# Side-chain replacements in an antibody Fv against a SpoVG family protein

The site on this SpoVG family protein from the Microgenomates group mixes nonpolar side chains with charged and polar groups across strands and loops. A binder must cover the greasy patches without leaving their polar neighbors short of partners. All structures and outcomes here are computed predictions, with no binding measurements behind them.

Target sequence: MKILDTVKIKIRLKGIDDNPLAIVTLNLNDEIELRFCPILWKQSHTGLFFTMPSLKSHGFQNCVVILNEEEYKELQSKVMQEFLEKAKEHYYPDEFKKIEAAVNKEKEEELNIDELPI

Starting Fv: VH: EVKLEESGGGLVQAGGSMKLSCVASGFTFRDYYMNWVRQSPEKGLEWVAEIDIFSPDYATHYAESVKGRFSISRDDSRSTVYLQMNNLRAEDTGIYYCTRDEKYFPWYMSYWGQGTSVTVSS VL: DIVLTQSPASLAVSPGQRATISCRPSESVIAKGLSLLNWFQQKPGQPPKLLIYAATNRESGVPARFTGSGSGTDFSLNIHPMEEDDIAMYFCQQSLSYPETFGGGTKLEIK

Predicted starting complex, target first:
Amino acid sequence: MKILDTVKIKIRLKGIDDNPLAIVTLNLNDEIELRFCPILWKQSHTGLFFTMPSLKSHGFQNCVVILNEEEYKELQSKVMQEFLEKAKEHYYPDEFKKIEAAVNKEKEEELNIDELPI
Amino acid sequence: EVKLEESGGGLVQAGGSMKLSCVASGFTFRDYYMNWVRQSPEKGLEWVAEIDIFSPDYATHYAESVKGRFSISRDDSRSTVYLQMNNLRAEDTGIYYCTRDEKYFPWYMSYWGQGTSVTVSS
Amino acid sequence: DIVLTQSPASLAVSPGQRATISCRPSESVIAKGLSLLNWFQQKPGQPPKLLIYAATNRESGVPARFTGSGSGTDFSLNIHPMEEDDIAMYFCQQSLSYPETFGGGTKLEIK
């Protein structure tokens, strides 16, 4: 069973200057709930990205890891798309432009890595 | 509104014991890491202890200077964190603050109590 | 233990001017791409109050004249423009590793 076939995504938006900017709950097949997945600003708001939850007591390691890298990338993309849809309706227009720019800059960096010549 | 109220401080002889309490309100206490931080003129601010949220075996961490003498605990049903201090020394003198970390990475001490004063006489 | 070296120990700044306080950890304080270096203000008779978390993020209600910068092992708190209400002690703190540690503090005064 692929994660994307059963995942339900809930997103709680925070203030524009908060980090995390949003907190995500993933529901897997109505049987498992992953809480406290952050959407984080990179330093100086130069990017926004989704990551899995971590534990403070264990050196901030992720406590949940999706082993299939391609499936994880697809999940991240789905979360960020749903985040953008909610963010557009929630934040002031100038705030949303900042969010969209940070998400697009992250996507551009991913594409440049994939397209880099040898 | 988030409130943290420490109590139990006072004057104690060196070698003695004392138990501090911090009563919390205005948030879901069981979801938050809690700390004790102390302050003295000689040493400034010193982190003392932390307790996590994973009942019943809560992980705890201590500053080396208090390890083996101090014990942090919590009672989630009473929204209270405690600090048991044994074999007290003059260098334990200071103001003791209860602090709450935020609930998510990167966990920072967003709220502090007013503090309770501890004086250890020789 | 990660030692945090603050400088200067004391600073006097004219109203409207810029105050800059330095904090240098003895080793890098990065986790998950964020610098876990926080800044606190403490006025006499009060507990510390959080200003900045994760090096650059202002806590809610903190005025925009407070800015954090730096990464890894070299951090600054900048106050511009300086106001009378900003007279206080300032501390940096790292939360990367146990024991969590604080800088020695910087006393900020009006010149």
């Amino acid at each position: 069973m692929k994660i994307l076939d059963t995942v339900k995504i809930k997103i709680r938006l925070k203030g524009i200057d908060d980090n995390p900017l949003a907190i995500v709950t993933l529901n897997l097949n109505d049987e498992i709930e992953l809480r406290f997945c952050p959407i984080l600003w990179k330093q100086s708001h130069t990017g926004l990205f989704f990551t899995m939850p971590s534990l403070k007591s264990h050196g901030f390691q992720n406590c949940v890891v999706i082993l299939n890298e391609e499936e994880y990338k697809e999940l991240q993309s789905k979360v960020m798309q749903e985040f953008l849809e909610k963010a557009k309706e929630h934040y002031y227009p100038d705030e949303f432009k900042k969010i969209e720019a940070a998400v697009n800059k992250e996507k551009e960096e991913e594409l440049n890595i994939d397209e880099l010549p040898i | 509104e988030v409130k943290l109220e420490e109590s139990g401080g006072g004057l104690v002889q060196a070698g003695g014991s004392m138990k501090l309490s911090c009563v919390a309100s205005g948030f879901t206490f069981r979801d938050y890491y809690m700390n004790w931080v102390r302050q003295s003129p000689e040493k400034g601010l010193e982190w003392v202890a932390e307790i996590d949220i994973f009942s019943p075996d809560y992980a705890t961490h201590y500053a080396e200077s208090v390890k083996g003498r101090f014990s942090i605990s919590r009672d989630d049903s009473r929204s209270t964190v405690y600090l048991q201090m044994n074999n007290l020394r003059a260098e334990d003198t200071g103001i003791y603050y209860c602090t709450r970390d935020e609930k998510y990475f990167p966990w920072y001490m967003s709220y502090w109590g007013q503090g309770t004063s501890v004086t250890v006489s020789s | 233990d990660i030692v945090l070296t603050q400088s200067p120990a004391s600073l006097a700044v004219s109203p409207g001017q810029r105050a800059t306080i330095s904090c240098r950890p003895s080793e890098s304080v990065i986790a998950k791409g964020l610098s876990l270096l926080n800044w606190f203000q403490q006025k006499p008779g009060q507990p510390p109050k959080l200003l900045i978390y994760a090096a650059t993020n202002r806590e809610s209600g903190v005025p925009a004249r407070f800015t954090g910068s730096g990464s890894g092992t070299d951090f600054s708190l900048n106050i511009h423009p300086m106001e009378e209400d900003d007279i206080a002690m300032y501390f940096c703190q790292q939360s990367l590793s146990y024991p969590e540690t604080f800088g020695g503090g910087t006393k900020l005064e009006i010149k």

Heavy- and light-chain residues carry the prefixes H: and L:, and unprefixed residues belong to the target. Numbering is sequential along each chain.

## H:Tyr33Pro, H:Phe54Val and H:Pro106Asn

Relative to the starting design, these replacements are predicted to strongly disfavor complex formation. Originally, H:Tyr33 rests against Lys56 and H:Phe54 against Leu55, while H:Pro106 grazes Asn19, Pro20 and Phe60. The candidate yields no reliable binding mode. Losing aromatic surface and moving a proline between loops could both contribute, but the effects cannot be separated.

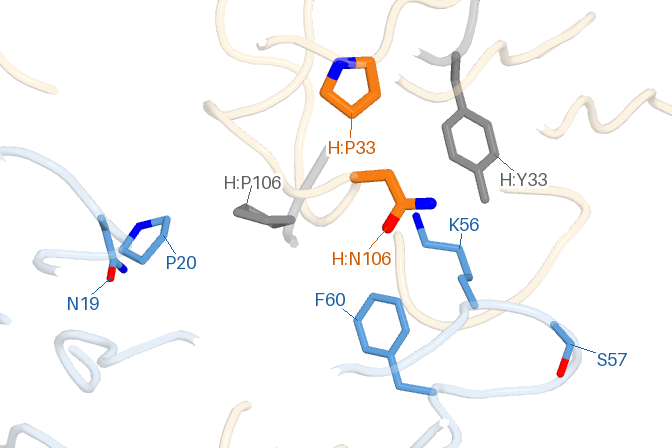
H:Pro106Asn and H:Tyr33Pro near Asn19, Pro20, Lys56 and Phe60, with old side chains gray, new ones orange and target residues blue. Throughout, dashed lines are the polar contacts of just the one model drawn; only those that persist from model to model count as bonds in the text.

## H:Asp101Glu

H:Asp101Glu may render the binder less potent than the starting design in the prediction. Both acids form a salt bridge with Lys56, so the contacts do not explain the loss. The extra methylene may fit poorly around a lysine that also pairs with H:Glu50 and L:Glu100.

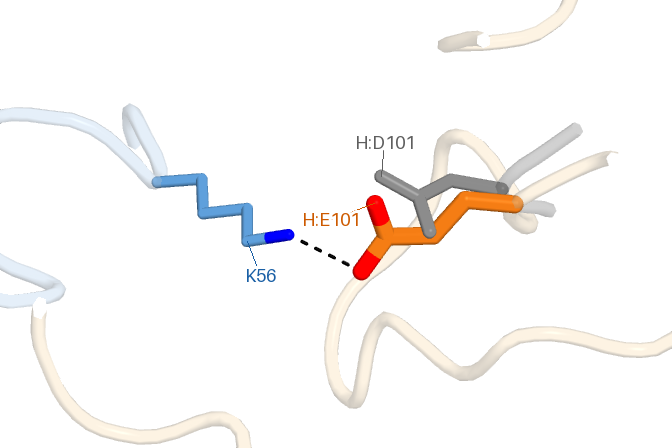
H:Asp101Glu beside Lys56.

## H:Lys103Glu

Against the starting design, the H:Lys103Glu variant wins on predicted affinity and is carried forward. Both side chains in this CDR-H3 position lie against Phe36, and no new contact accounts for the gain. The charge reversal plausibly suits a region that includes the basic Arg12 and Lys14.

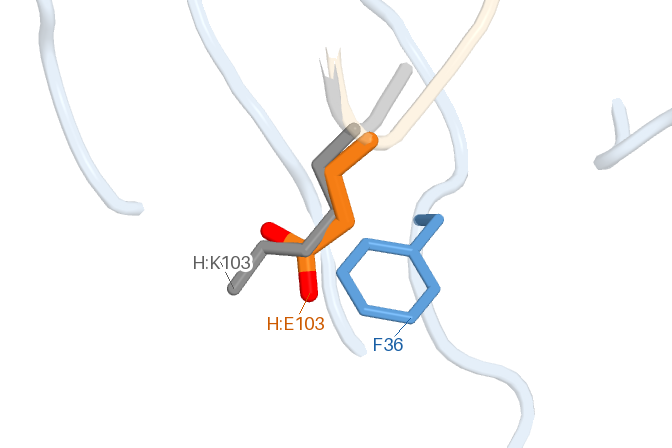
H:Lys103Glu beside Phe36.

## L:Glu59Asp and L:Leu96Asn

Relative to the best design so far, this pair seems to disfavor the modelled complex. Neither acid at L:59 contacts the target consistently. L:Leu96 sits against Phe60, whereas the asparagine makes a backbone-to-backbone hydrogen bond with Gly59. The Fv shifts: H:Phe54 reaches Phe36, and H:Glu102 pairs with Lys14 while approaching the like-charged Asp18. H:Tyr33 and H:Glu50 lose hold of Lys56, which may outweigh the additions.

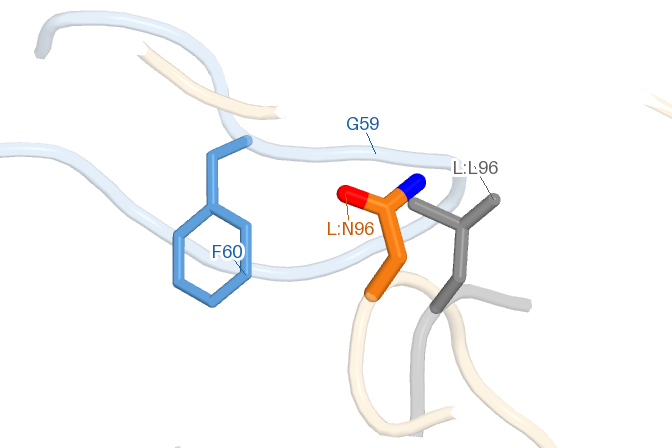
L:Leu96Asn near Gly59 and Phe60.

## H:Tyr104Leu and L:Leu34Gly

These replacements are predicted to make the binder far less potent than the best design so far. H:Tyr104 hydrogen-bonds to Lys14 and contacts Pro20, Ile23 and Phe36. Leucine keeps that packing and adds Pro38, but its side chain cannot hydrogen-bond. L:Leu34 skims Asn19 and the stretch from Leu40 to Gln43, while glycine only brushes Pro117 and Ile118. Either the lost polar contact or a more flexible CDR-L1 could be responsible.

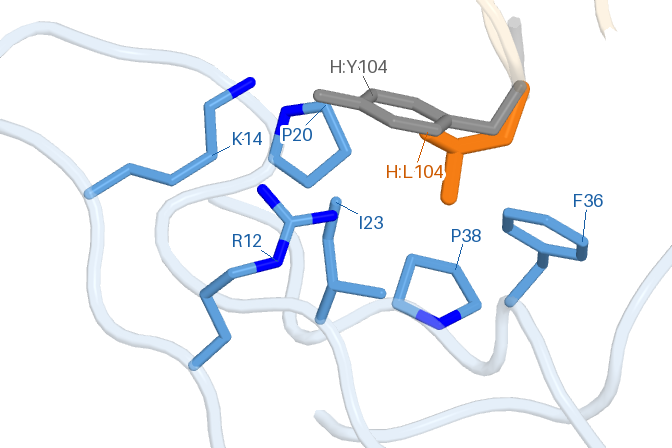
H:Tyr104Leu among Lys14, Pro20, Ile23, Phe36 and Pro38.

## L:Leu96Asn

Against the best design so far, the L:Leu96Asn variant loses on predicted affinity. Leucine lies against Phe60, which asparagine scarcely reaches. This replacement is therefore unfavorable even without L:Glu59Asp, probably because a small amide is a poorer neighbor for the phenyl ring.

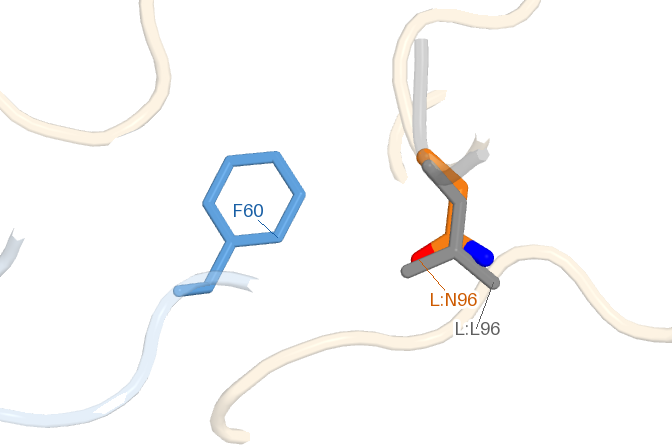
L:Leu96Asn beside Phe60.

## L:Lys32Tyr, L:Gly33Leu and L:Glu100Asp

Relative to the best design so far, this combination appears to disfavor complex formation in the model. At L:32, lysine's hydrogen bond to Asn62 gives way to one from tyrosine to Ser54, with packing against Leu40, Phe49, Thr51 and Phe60. L:Gly33 only grazes Gln43, whereas leucine meets Lys42. Both acids at L:100 pair with Lys56.

The Fv again shifts, bringing H:Phe54 to Phe36 and H:Glu102 to Lys14 and Asp18, and separating H:Tyr33 and H:Glu50 from Lys56. The added bulk apparently does not compensate.

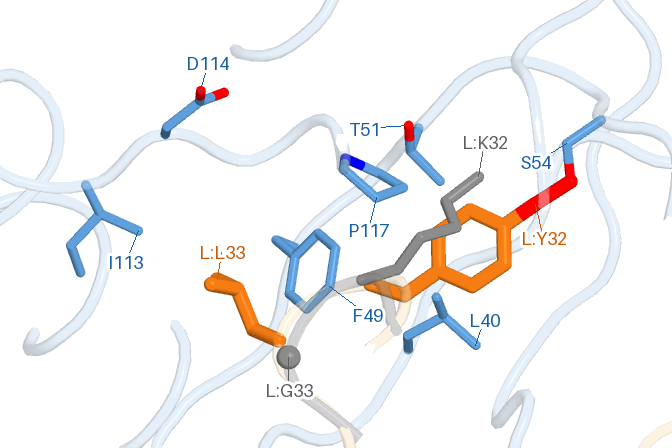
L:Lys32Tyr and L:Gly33Leu with Leu40, Phe49, Thr51 and Ser54.

## H:Tyr104Gln, L:Tyr53Glu and L:Glu59Asp

These replacements may make the binder more potent than the best design so far, according to the prediction, and all three are retained. At H:104, glutamine gives up tyrosine's contacts with Lys14, Pro20, Ile23 and Phe36's side of the site for packing against Pro38 and Pro53. It hydrogen-bonds to the backbones of Phe36 and Ser54 and to the Ser54 side chain, which suits an amide that both donates and accepts.

L:Glu53 only grazes Asn19, losing tyrosine's packing and backbone hydrogen bond, and L:Asp59 comes just within reach of Asp17. Phe36 trades H:Glu103 for H:Asp31 and H:Ile53, H:Glu102 pairs with Lys14, and H:Phe54 leaves Leu55. This candidate alone cannot apportion the gain.

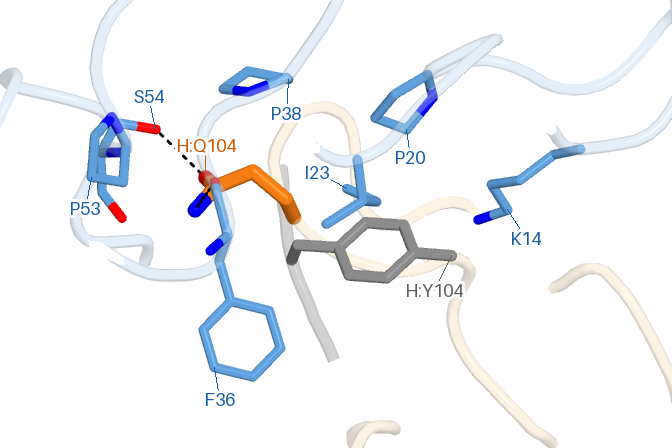
H:Tyr104Gln among Lys14, Phe36, Pro38, Pro53 and Ser54.

## H:Pro106Leu, L:Lys32Val and L:Thr56Gln

Against the best design so far, this variant loses heavily on predicted affinity. Beforehand, H:Pro106 contacts Asn19, L:Lys32 hydrogen-bonds to Asn62 and the Phe60 backbone, and L:Thr56 hydrogen-bonds to Gln43 and Ser44. Afterward, the model cannot place the Fv with confidence. Valine lacks lysine's amine, glutamine is longer than threonine, and leucine removes proline's backbone constraint, so any of them might matter.

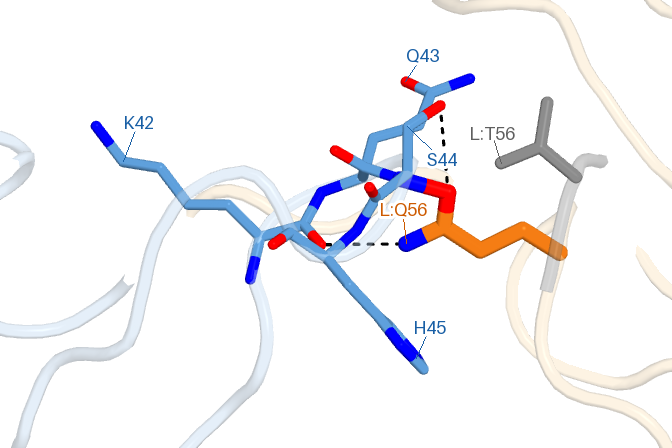
L:Thr56Gln near Lys42, Gln43, Ser44 and His45.

## H:Glu103Tyr

Relative to the best design so far, H:Glu103Tyr is predicted to strongly disfavor complex formation. By this stage, the glutamate forms salt bridges with Arg12 and Lys14 and touches Ile23. Tyrosine keeps Ile23, adds Phe36 and hydrogen-bonds to Arg12, but cannot supply the charge, which is the likely cause.

Elsewhere, hydrogen bonds to Gln43 pass from L:Ala54 and L:Thr56 to L:Ser35. New bonds from L:Lys32 to Ser54 and L:Glu53 to Asn19 do not rescue the candidate, nor does H:Glu102 moving away from Asp18.

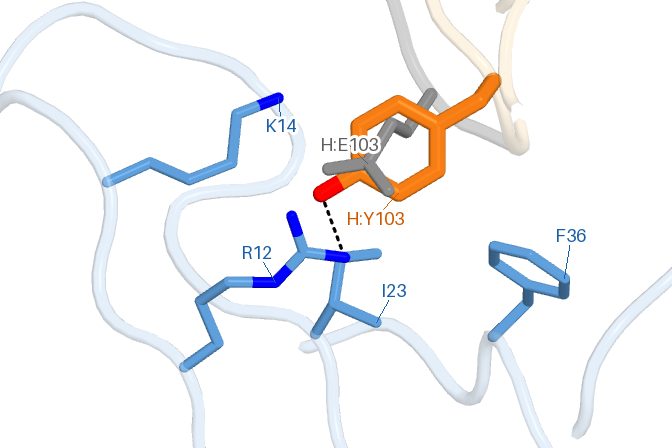
H:Glu103Tyr among Arg12, Lys14, Ile23 and Phe36.

## L:Ser35Asn and L:Asn57Thr

This pair may raise the binder's computed potency above that of the best design so far, and both replacements are kept. L:Asn35 preserves serine's backbone hydrogen bond to Gln43 and adds one through its amide. At L:57, a hydrogen bond to the Ser44 backbone is exchanged for threonine packing against His45. A closer fit to this polar loop may explain the gain, which comes despite L:Leu96 losing contact with Phe60. Neither replacement is tested alone.

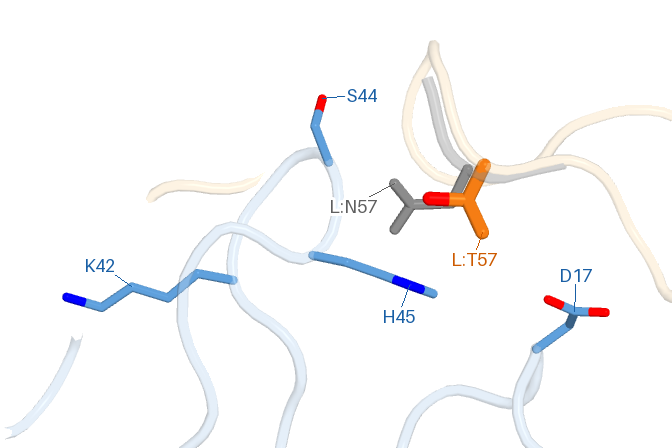
L:Asn57Thr near Asp17, Lys42, Ser44 and His45.

## H:Gln104Tyr

Against the best design so far, the H:Gln104Tyr variant loses by a wide margin on predicted affinity. Tyrosine contacts Pro20, Phe36, Pro53 and Ser54 and keeps a hydrogen bond to the Ser54 backbone. It lacks glutamine's bonds to the Phe36 backbone and Ser54 side chain, and its packing against Pro38. L:Leu96 regains Phe60, while H:Tyr108 loses its packing against Asn19. This reversion isolates the value of glutamine, whose amide probably satisfies these polar groups better than a phenol does.

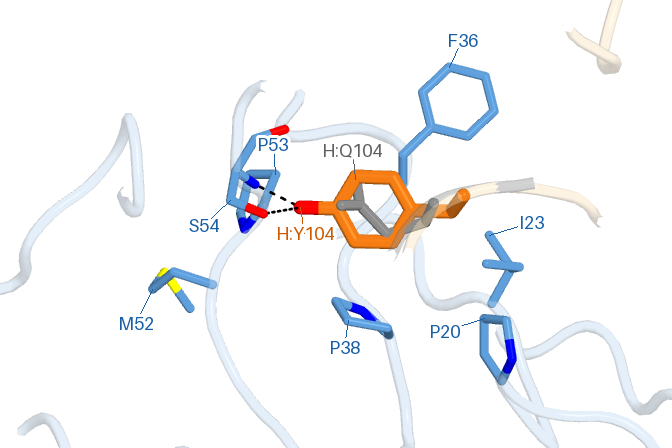
H:Gln104Tyr among Pro20, Phe36, Pro38, Pro53 and Ser54.

## H:Glu103Ile and L:Thr56Tyr

Relative to the best design so far, these replacements seem to disfavor the predicted complex. H:Ile103 lies against Lys14, Ile23 and Phe36 but forfeits the salt bridges to Arg12 and Lys14. L:Tyr56 rests on Gln43 without threonine's hydrogen bonds to Gln43 and Ser44. H:Gln104 also loses its bond to the Phe36 backbone, and L:Thr57 leaves His45. Both replacements trade polar pairing for packing, and either could cause the loss.

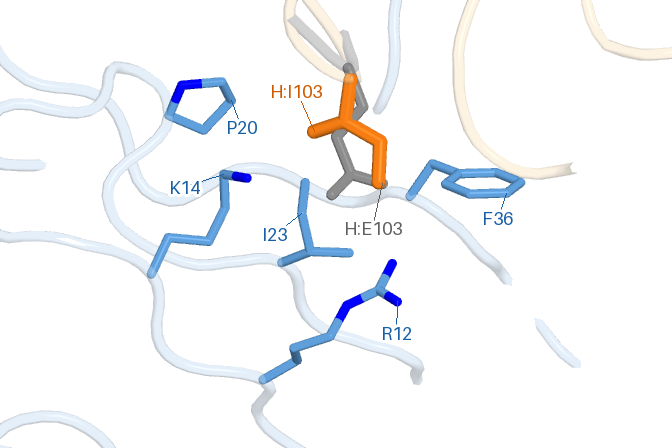
H:Glu103Ile among Arg12, Lys14, Ile23 and Phe36.

## H:Gln104Tyr and H:Phe105Asn

This pair is expected to render the binder far less potent than the best design so far. It removes the glutamine that bonds to Phe36 and Ser54 and the phenyl ring that contacts Leu40 and Phe60, and no dependable complex emerges. Because H:Gln104Tyr is already very unfavorable alone, the cost of H:Phe105Asn remains uncertain.

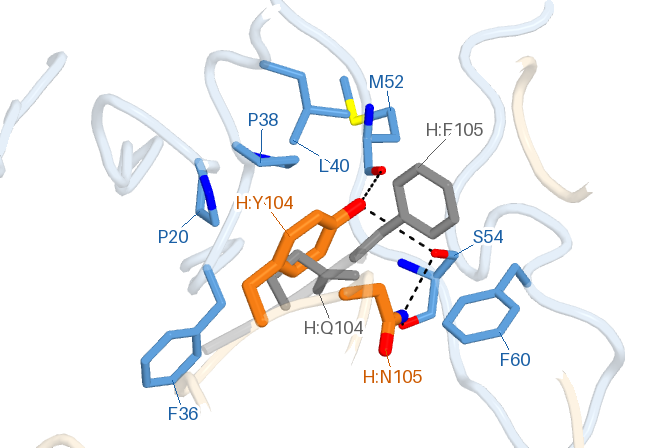
H:Gln104Tyr and H:Phe105Asn near Phe36, Leu40, Ser54 and Phe60.

## The resulting design

The best design overall carries H:Lys103Glu, H:Tyr104Gln, L:Ser35Asn, L:Tyr53Glu, L:Asn57Thr and L:Glu59Asp. It is predicted to bind far better than the starting Fv, with a confidently modelled interface.

Final Fv: VH: EVKLEESGGGLVQAGGSMKLSCVASGFTFRDYYMNWVRQSPEKGLEWVAEIDIFSPDYATHYAESVKGRFSISRDDSRSTVYLQMNNLRAEDTGIYYCTRDEEQFPWYMSYWGQGTSVTVSS VL: DIVLTQSPASLAVSPGQRATISCRPSESVIAKGLNLLNWFQQKPGQPPKLLIEAATTRDSGVPARFTGSGSGTDFSLNIHPMEEDDIAMYFCQQSLSYPETFGGGTKLEIK

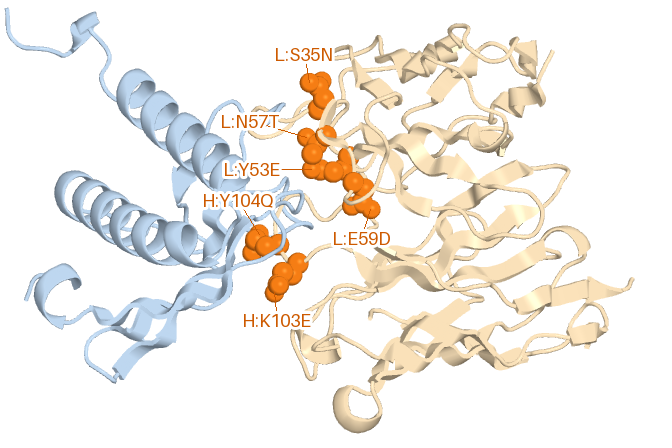
The final complex, with the target pale blue, the binder pale orange and side chains that differ from the start shown as orange spheres.

## What the target wants from a binder

The predictions favor an acid at H:103, facing Arg12 and Lys14, and glutamine at H:104, bonding to Ser54 and the Phe36 backbone. Single replacements support both choices. They also favor the short aspartate at H:101, which joins H:Glu50 and L:Glu100 around Lys56, and leucine over asparagine at L:96.

H:Phe105, H:Trp107, L:Ala31 and L:Leu36 provide nonpolar cover for Phe60, although their individual contributions are not isolated. Along the loop from Gln43 to His45, the favored design uses compact polar residues: L:Asn35, L:Thr56 and L:Thr57.

The predictions argue against trading salt bridges or hydrogen bonds for extra packing at H:103 and H:104. They also suggest caution with combinations that remove H:Pro106 or pull H:Tyr33 and H:Glu50 away from Lys56.